Scientist: The target is the toxin co-regulated pilus biosynthesis protein Q C-terminal domain-containing protein, with this sequence: MSLLPMADAVSDEKDVKVAKRIIAEKQLVGAANNTKWNELISEMRELPNPPCYRTKVVNGYISGWDSEWYYHLPFPLLNVEWIDIELTETVLTLVRKIGFEFETTKSTIRVWGYFPKCYESFGEEYT

The starting antibody Fv, numbered sequentially along each chain, is: VH: QVQLVQSGAEVKKPGASVKVSCKGSGYTFTLLAIHWVRQAPGQRLEWIGEIVPYNGAAKYNQKFKGRVTLTVDISASTAYMELSSLRSEDTAVYYCAHNENPWNNALAIWGQGTLVTVSS VL: DVVMTQSPLSLPVTPGEPASISCRSSQSITISGVLTFLNWYLQKPGQSPQLLIYGASNRASGVPDRFSGSGSGTDFTLKISRVEAEDVGVYYCMQSLRSPYTFGQGTKVEIK

Modelled complex:
């Protein structure tokens, strides 16, 4: 279980190149690294009832909510502009401990993968 | 105008396969997942699965595991649902749908539906 | 799977009268007490489903204000303040938080 391949090991080189091009074009600067993401994923998978999350990819795609903390993630993790996670005390403690840049709403924690922070403009509930 | 346009009705025999197409227009095809939903005569709607166009990742209702395959052709802005080993119980109208914007999972835009009839 | 249960399953109405449809989920589809993933659809005879309400209470674009939704957690209600002839069809609730997405049985609204 703890021996699942981590982020870099499951990624196609083509997918990495596409992500890097978008990051350069958007002039994004890393707010999280693979070490932090791998630590988060490991902690979430150890929970008996993993929280729901959704992800934004640097290409603009935003996922639906999910609770599968490995196979449904948008590898390579350098794709991840942010992850929204169900707000619980356990999750908040972990996010702080790992040292993410994050924000909270009434219902979610947003963990940032990049700077600058870009807030969505469609029918948003968080603004 | 945002639209999903599906392929025409199909008549199949038990054991055959069917592949339904769903062409999207009026939006950036790669930014929204395409969902598939069916409705047998007189029955409730039933979610089959979804596919993410930019990477082809799919999720399936376990009920259909092993018989359904979802694919996309990004260059044609078209999603496909293939259902194999057809049975008479698979007679239904098959819809594609998406959530118009990425902030909610409500299926706001629906195709016109494709009737698939399975009979001996 | 999250089971969605509607009542009533048949609802004959007189035009101009109010209508109310109940939907219950077998487990909560609200996260953190705030974000709710309950949607209402109308399927008119011979047509594709049409989104009416998303997030339990938000009207979809173009939906008349006689439609309103409420509820959180596991108990939800769709109300039509004054039923019109064009409102006939089958109404479905649907949860969109937990895979597989699931629909209620449907409530057939018809003019009596």
């Amino acid at each position: 279980m703890s021996l699942l391949p981590m982020a870099d090991a499951v990624s196609d080189e083509k997918d990495v190149k596409v992500a890097k091009r978008i990051i350069a074009e958007k002039q994004l600067v890393g707010a999280a690294n693979n070490t932090k993401w791998n630590e988060l994923i490991s902690e979430m998978r150890e929970l008996p009832n993993p929280p729901c999350y959704r992800t934004k990819v640097v290409n603009g795609y935003i996922s639906g909510w999910d609770s599968e903390w490995y196979y449904h993630l948008p590898f390579p993790l350098l794709n991840v502009e942010w992850i929204d996670i169900e707000l619980t005390e356990t999750v908040l403690t972990l996010v702080r401990k790992i040292g993410f840049e994050f924000e909270t709403t009434k219902s979610t924690i947003r963990v940032w993968g990049y700077f600058p922070k870009c807030y969505e403009s469609f029918g948003e509930e968080y603004t | 105008q945002v639209q999903l346009v599906q392929s025409g009705a199909e008549v199949k025999k038990p054991g055959a396969s069917v592949k339904v197409s769903c062409k999207g227009s009026g939006y950036t095809f790669t930014l929204l997942a395409i969902h598939w939903v069916r409705q047998a005569p007189g029955q409730r709607l039933e979610w089959i699965g979804e596919i993410v166009p930019y990477n082809g990742a799919a999720k399936y209702n376990q009920k259909f595991k092993g018989r359904v395959t979802l694919t996309v052709d990004i260059s044609a802005s078209t999603a496909y649902m293939e259902l194999s080993s057809l049975r008479s119980e698979d007679t239904a109208v098959y819809y594609c749908a998406h959530n118009e914007n990425p902030w909610n999972n409500a299926l706001a835009i629906w195709g016109q539906g494709t009737l698939v009839t399975v009979s001996s | 799977d999250v089971v969605m249960t509607q009542s009533p399953l048949s609802l004959p109405v007189t035009p101009g009268e109010p209508a109310s449809i109940s939907c219950r989920s077998s487990q909560s589809i609200t996260i953190s007490g705030v974000l709710t993933f309950l949607n209402w659809y109308l399927q008119k005879p011979g047509q594709s489903p049409q989104l009416l309400i998303y997030g339990a209470s938000n009207r979809a674009s173009g939906v008349p204000d006689r439609f309103s939704g409420s509820g959180s957690g596991t108990d939800f209600t769709l109300k039509i303040s004054r039923v019109e002839a064009e409102d006939v069809g089958v109404y479905y609730c649907m949860q969109s938080l937990r895979s597989p997405y699931t629909f209620g049985q449907g409530t057939k609204v018809e003019i009596k």

Colleague: All structures and outcomes here are computed predictions, and none comes from an experiment.

Scientist: H:Val52, in the heavy chain's CDR-H2, rests against the target's Tyr61. If we make H:Val52Leu, do we lose affinity?

Colleague: Yes, predicted affinity falls sharply. The antibody can no longer be placed reliably on the target, so there are no new contacts to read. Leucine is longer and branches farther from the backbone, which may fit poorly beside that ring. The start remains the running best.

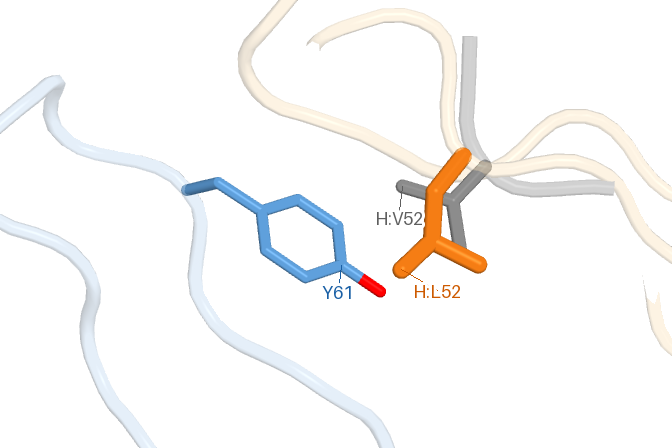
H:Val52Leu beside Tyr61, with the old side chain in gray, the new one in orange and the target in blue. Dashes in these pictures mark polar contacts in a single prediction; the description keeps to bonds found in a majority of the models.

Scientist: H:Leu31 in CDR-H1 touches target Gly60, while H:Tyr54 in CDR-H2 lies against target Val57 and Tyr61. Would swapping the running best for H:Leu31Trp + H:Tyr54Leu improve our hit?

Colleague: No, a large predicted setback, again without a dependable bound structure. Tryptophan may crowd the target loop, or leucine may cover less than the tyrosine ring does. This design cannot separate the two.

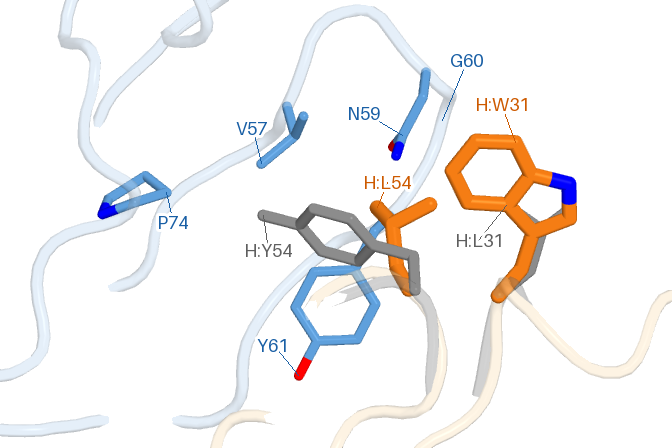
H:Leu31Trp + H:Tyr54Leu laid onto the earlier pose, with target Val57, Asn59, Gly60, Tyr61 and Pro74.

Scientist: H:Asn99 in CDR-H3 has no consistent contact with the target. Is this binder improved by H:Asn99Met?

Colleague: It appears so in the predictions, and this becomes the running best. Methionine makes no lasting contact either, so the contacts don't explain the gain. A nonpolar side chain might support the base of the loop better.

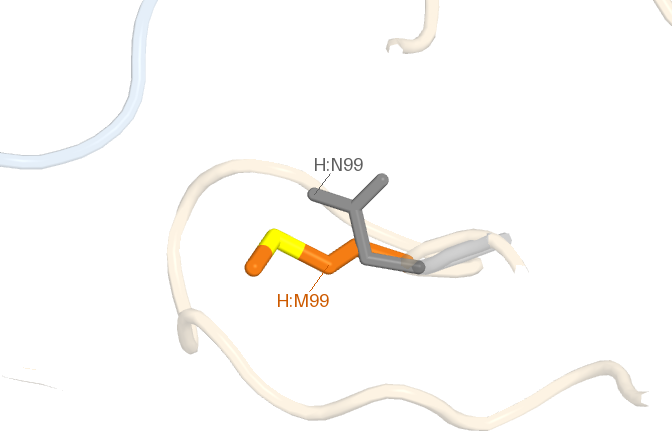
H:Asn99Met, with no target residue near enough to be drawn.

Scientist: H:Leu32 in CDR-H1 only grazes target Tyr61, and H:Asn101 in CDR-H3 leans on target Phe122. Can you tell me whether H:Leu32Ser + H:Asn101Tyr improves or worsens binding?

Colleague: It improves predicted binding, so both mutations join H:Met99 in the running best. The serine still just brushes Tyr61, and the tyrosine has no steady partner, but H:Asn105 now meets target Gly64. The benefit may come from the loops settling differently, and neither mutation can be credited alone.

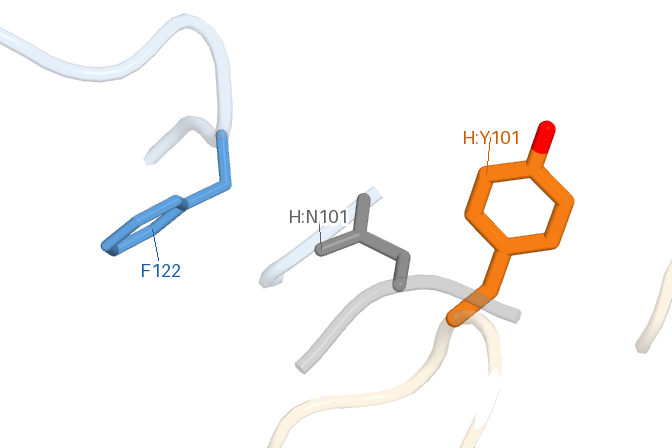
H:Asn101Tyr with target Phe122.

Scientist: In this new background, H:Val52 still sits against target Tyr61. If we make H:Val52Leu here, do we lose affinity?

Colleague: Yes, modelled affinity falls, and valine stays. This time leucine can be seen touching Tyr61, so merely keeping the contact is not enough. Losses in both backgrounds suggest that the shape of the side chain matters.

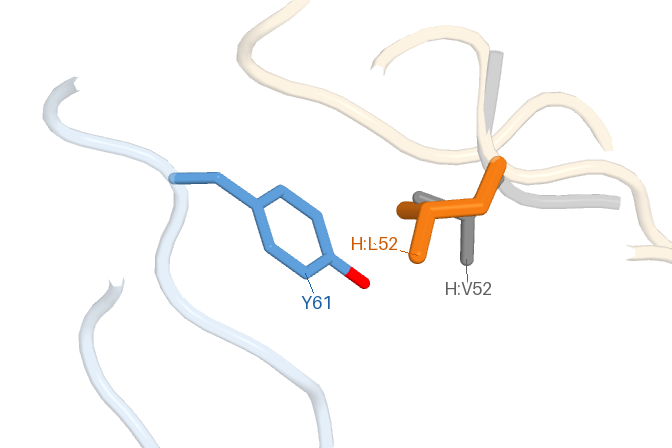
H:Val52Leu with target Tyr61.

Scientist: H:Trp103 in CDR-H3 contacts target Phe122. Would trading the running best for the H:Trp103Met design give us a better hit?

Colleague: No, it is predicted to be a lateral change, and we keep tryptophan. Methionine lies against target Tyr126 instead, while H:Pro102 picks up Phe122. That redistribution of nonpolar contacts may make up for the missing indole ring.

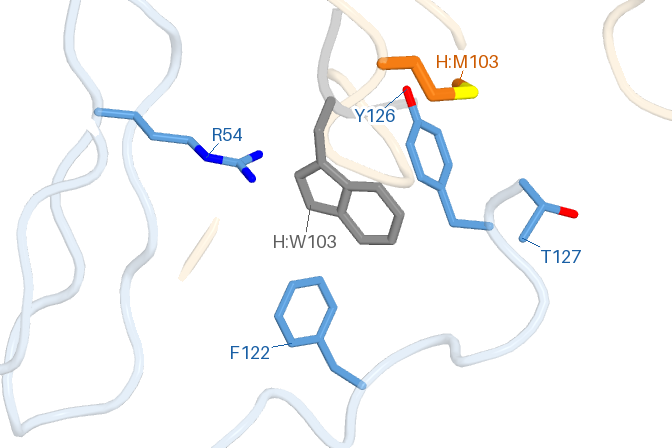
H:Trp103Met with target Arg54, Phe122, Tyr126 and Thr127.

Scientist: H:Leu31 now lies along target Asn59, Gly60 and Tyr61, and H:Val52 also meets Tyr61. Is the binder improved by H:Leu31Met + H:Val52Met?

Colleague: It appears not; computed binding worsens, and neither mutation is kept. H:Met31 retains only Gly60, H:Met52 still touches Tyr61, and H:Met99 reaches target Gly64. Flexible, unbranched methionines may hold this loop less snugly than the branched residues do, though either mutation could be responsible.

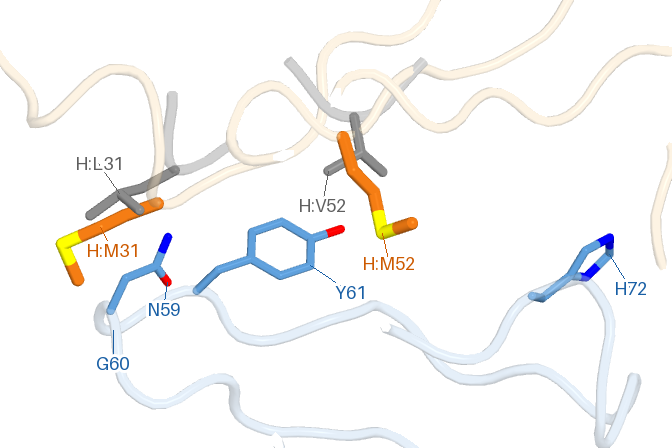
H:Leu31Met + H:Val52Met with target Asn59, Gly60, Tyr61 and His72.

Scientist: Staying with H:Val52 and its partner, target Tyr61, does H:Val52Ile improve or worsen binding?

Colleague: Neither; the prediction looks neutral, so the running best is unchanged. Isoleucine keeps the Tyr61 contact. It has the same atoms as leucine but branches at the beta carbon, as valine does. That suggests branching close to the backbone matters more here than one extra carbon.

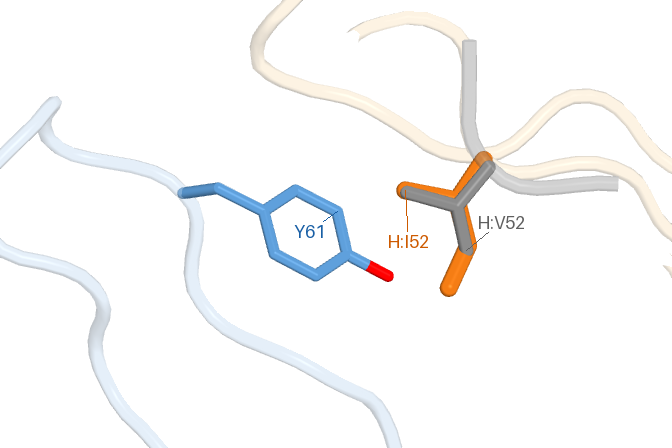
H:Val52Ile with target Tyr61.

Scientist: H:Lys59 in CDR-H2 forms a salt bridge with target Asp66 and touches His72. In the light chain's CDR-L1, L:Ser32 rests on target Ser107 and hydrogen-bonds to the backbones of Leu87 and Ser107. If we make H:Lys59Asn + L:Ser32Phe, do we lose affinity?

Colleague: Yes, expected affinity drops steeply, and both mutations are left behind. No trustworthy bound arrangement emerges, so the reason can only be inferred. Neutral asparagine cannot form a salt bridge, and phenylalanine puts a bulky ring where a small hydroxyl was. Either or both could account for the loss.

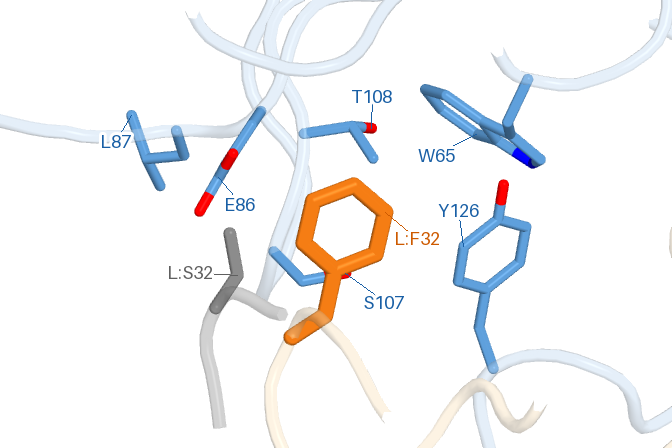
L:Ser32Phe with target Trp65, Glu86, Leu87, Ser107, Thr108 and Tyr126.

Scientist: L:Leu35 in CDR-L1 nestles among target Trp65, Ser107 and Tyr126. Would replacing the running best with the L:Leu35Asn design improve our hit?

Colleague: No, a major setback is predicted, so leucine stays. Asparagine finds no regular partner, and L:Ser32 loses its hydrogen bonds and its packing against Ser107. The L:Gly33 backbone now bonds to Ser107 and L:Val34 reaches Trp65, apparently without compensating. A polar amide probably suits the space beside those aromatic rings poorly, letting the loop shift.

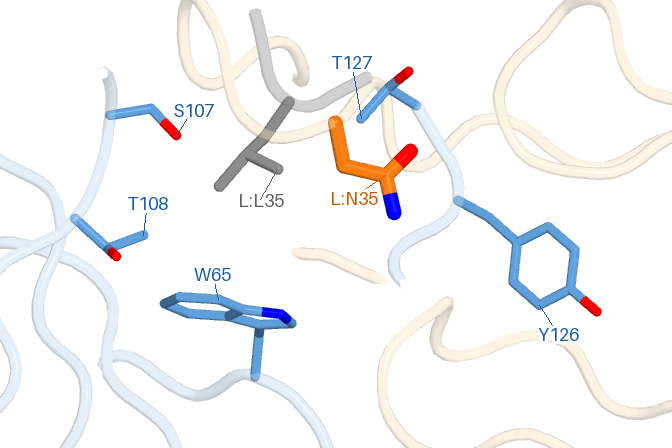
L:Leu35Asn with target Trp65, Ser107, Thr108, Tyr126 and Thr127.

Scientist: H:Tyr54 covers target Val57 and Tyr61, and H:Trp103 meets target Phe122. Is this binder improved by H:Tyr54Asn + H:Trp103Ser?

Colleague: It appears not; modelled binding is far worse, and both aromatics stay. Asparagine only skims target Val57 and Asn59. Serine hydrogen-bonds to target Arg54 and, through its own backbone, to Trp65. Those bonds seem a poor exchange for broad nonpolar surfaces. Methionine is tolerated in place of H:Trp103, but serine is much smaller and polar, so we cannot blame the lost tyrosine alone.

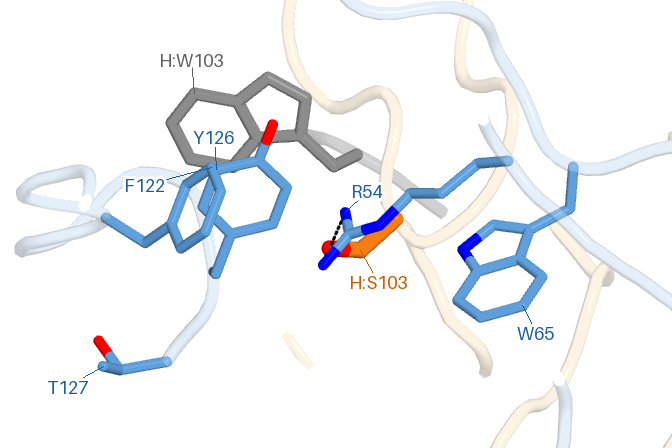
H:Trp103Ser with target Arg54, Trp65, Phe122, Tyr126 and Thr127.

Scientist: L:Phe37 in CDR-L1 lies against target Trp65. Can you tell me whether L:Phe37Gln helps or hurts binding?

Colleague: It hurts predicted binding, so the running best stands. Glutamine still touches Trp65, but H:Asn105 loses its contact with target Gly64 and its hydrogen bond to the Trp65 backbone, and L:Ile31 leaves target Cys52. Meanwhile H:Pro102, H:Trp103 and L:Leu97 gain contacts with target Ile62, Glu125 and Trp65, respectively. A rigid ring probably seats the antibody against the tryptophan better than a flexible amide does.

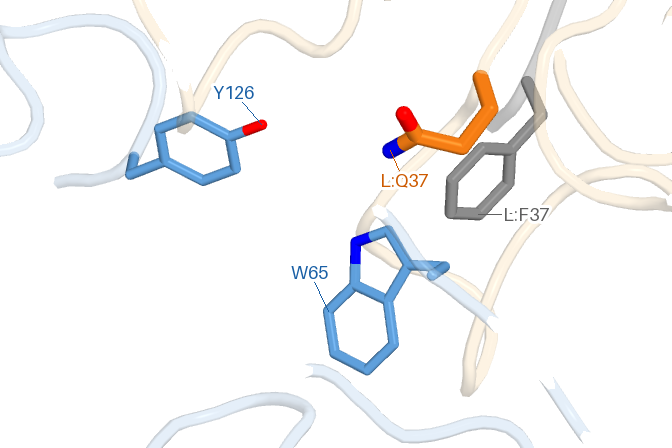
L:Phe37Gln with target Trp65 and Tyr126.

Scientist: H:Asn104 in CDR-H3 makes no persistent target contact. If we make H:Asn104Tyr, do we lose affinity?

Colleague: Yes, computed affinity falls, and asparagine is retained. Tyrosine makes only glancing contact with target Trp65, which doesn't explain the loss. Perhaps asparagine allows a loop shape that the larger residue disfavors.

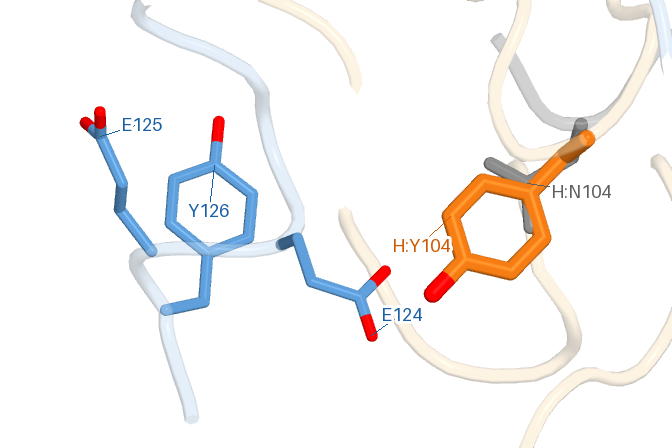
H:Asn104Tyr with target Glu124, Glu125 and Tyr126.

Scientist: L:Ile31 in CDR-L1 touches target Cys52 and Glu86. Would swapping the running best for the L:Ile31His design improve our hit?

Colleague: Yes, a large predicted improvement, making this the running best. Histidine keeps both contacts, adds target Pro51 and hydrogen-bonds to Glu86. Its ring can both pack and donate a hydrogen bond, which likely suits a carboxylate neighbor better than isoleucine's hydrocarbon does.

Other contacts shift too. H:Leu31 gives up target Tyr61 but forms a backbone-to-backbone hydrogen bond with Ile62. H:Pro102 touches Ile62, and its backbone bonds to target Arg54. L:Ser32 loses its bonds to the target's Leu87 and Ser107 backbones, so those seem dispensable in this arrangement.

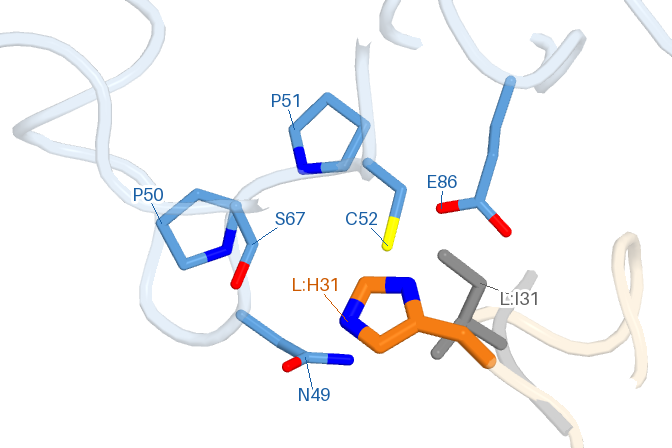
L:Ile31His, with the old binder laid onto the new pose, beside target Asn49, Pro50, Pro51, Cys52, Ser67 and Glu86.

Scientist: Which design ranks best overall?

Colleague: The one carrying H:Leu32Ser + H:Asn99Met + H:Asn101Tyr + L:Ile31His. It is predicted to bind far better than the start, with a confidently modelled interface. Its sequence is: VH: QVQLVQSGAEVKKPGASVKVSCKGSGYTFTLSAIHWVRQAPGQRLEWIGEIVPYNGAAKYNQKFKGRVTLTVDISASTAYMELSSLRSEDTAVYYCAHMEYPWNNALAIWGQGTLVTVSS VL: DVVMTQSPLSLPVTPGEPASISCRSSQSITHSGVLTFLNWYLQKPGQSPQLLIYGASNRASGVPDRFSGSGSGTDFTLKISRVEAEDVGVYYCMQSLRSPYTFGQGTKVEIK

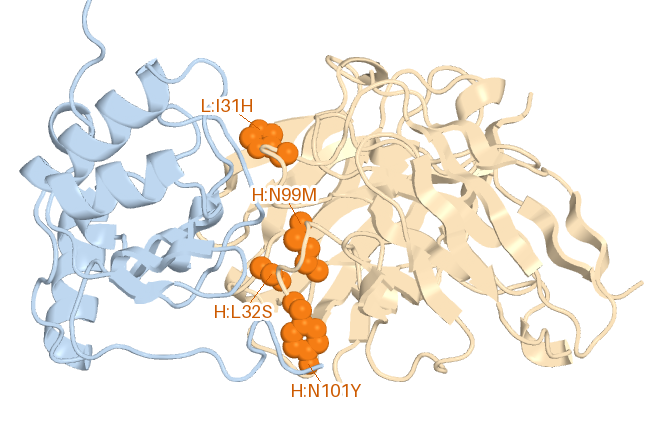
The whole final complex, with the target in pale blue, the binder in pale orange and the side chains that differ from the start as orange spheres.

Scientist: What does this target want from a binder?

Colleague: On the light chain, the predictions favor hydrogen-bonding partners for target Glu86 and nonpolar cover for target Trp65. L:His31 gives the clearest single gain, and in the best design L:Ser32 and the L:Leu35 backbone also bond to Glu86. Hydrophobic L:Leu35 and aromatic L:Phe37 cover Trp65, and an amide at either position weakens predicted binding.

On the heavy chain, they favor beta-branched valine or isoleucine at H:52, which meets target Tyr61 alongside the ring of H:Tyr54. The best design keeps H:Leu31 against target Gly60 and positively charged H:Lys59 paired with target Asp66. H:Tyr101, H:Pro102 and H:Trp103 gather around target Phe122, although methionine is tolerated at H:103 in an earlier design. H:Met99 and H:Asn105 meet target Gly64.

The predictions argue against leucine at H:52 and tyrosine at H:104. They also disfavor replacing both H:Tyr54 and H:Trp103 with small polar residues, enlarging H:Leu31 while removing the H:Tyr54 ring, and removing the H:Lys59 charge while adding bulk at L:Ser32. Those last warnings rest on paired mutations, so the share of each position remains uncertain.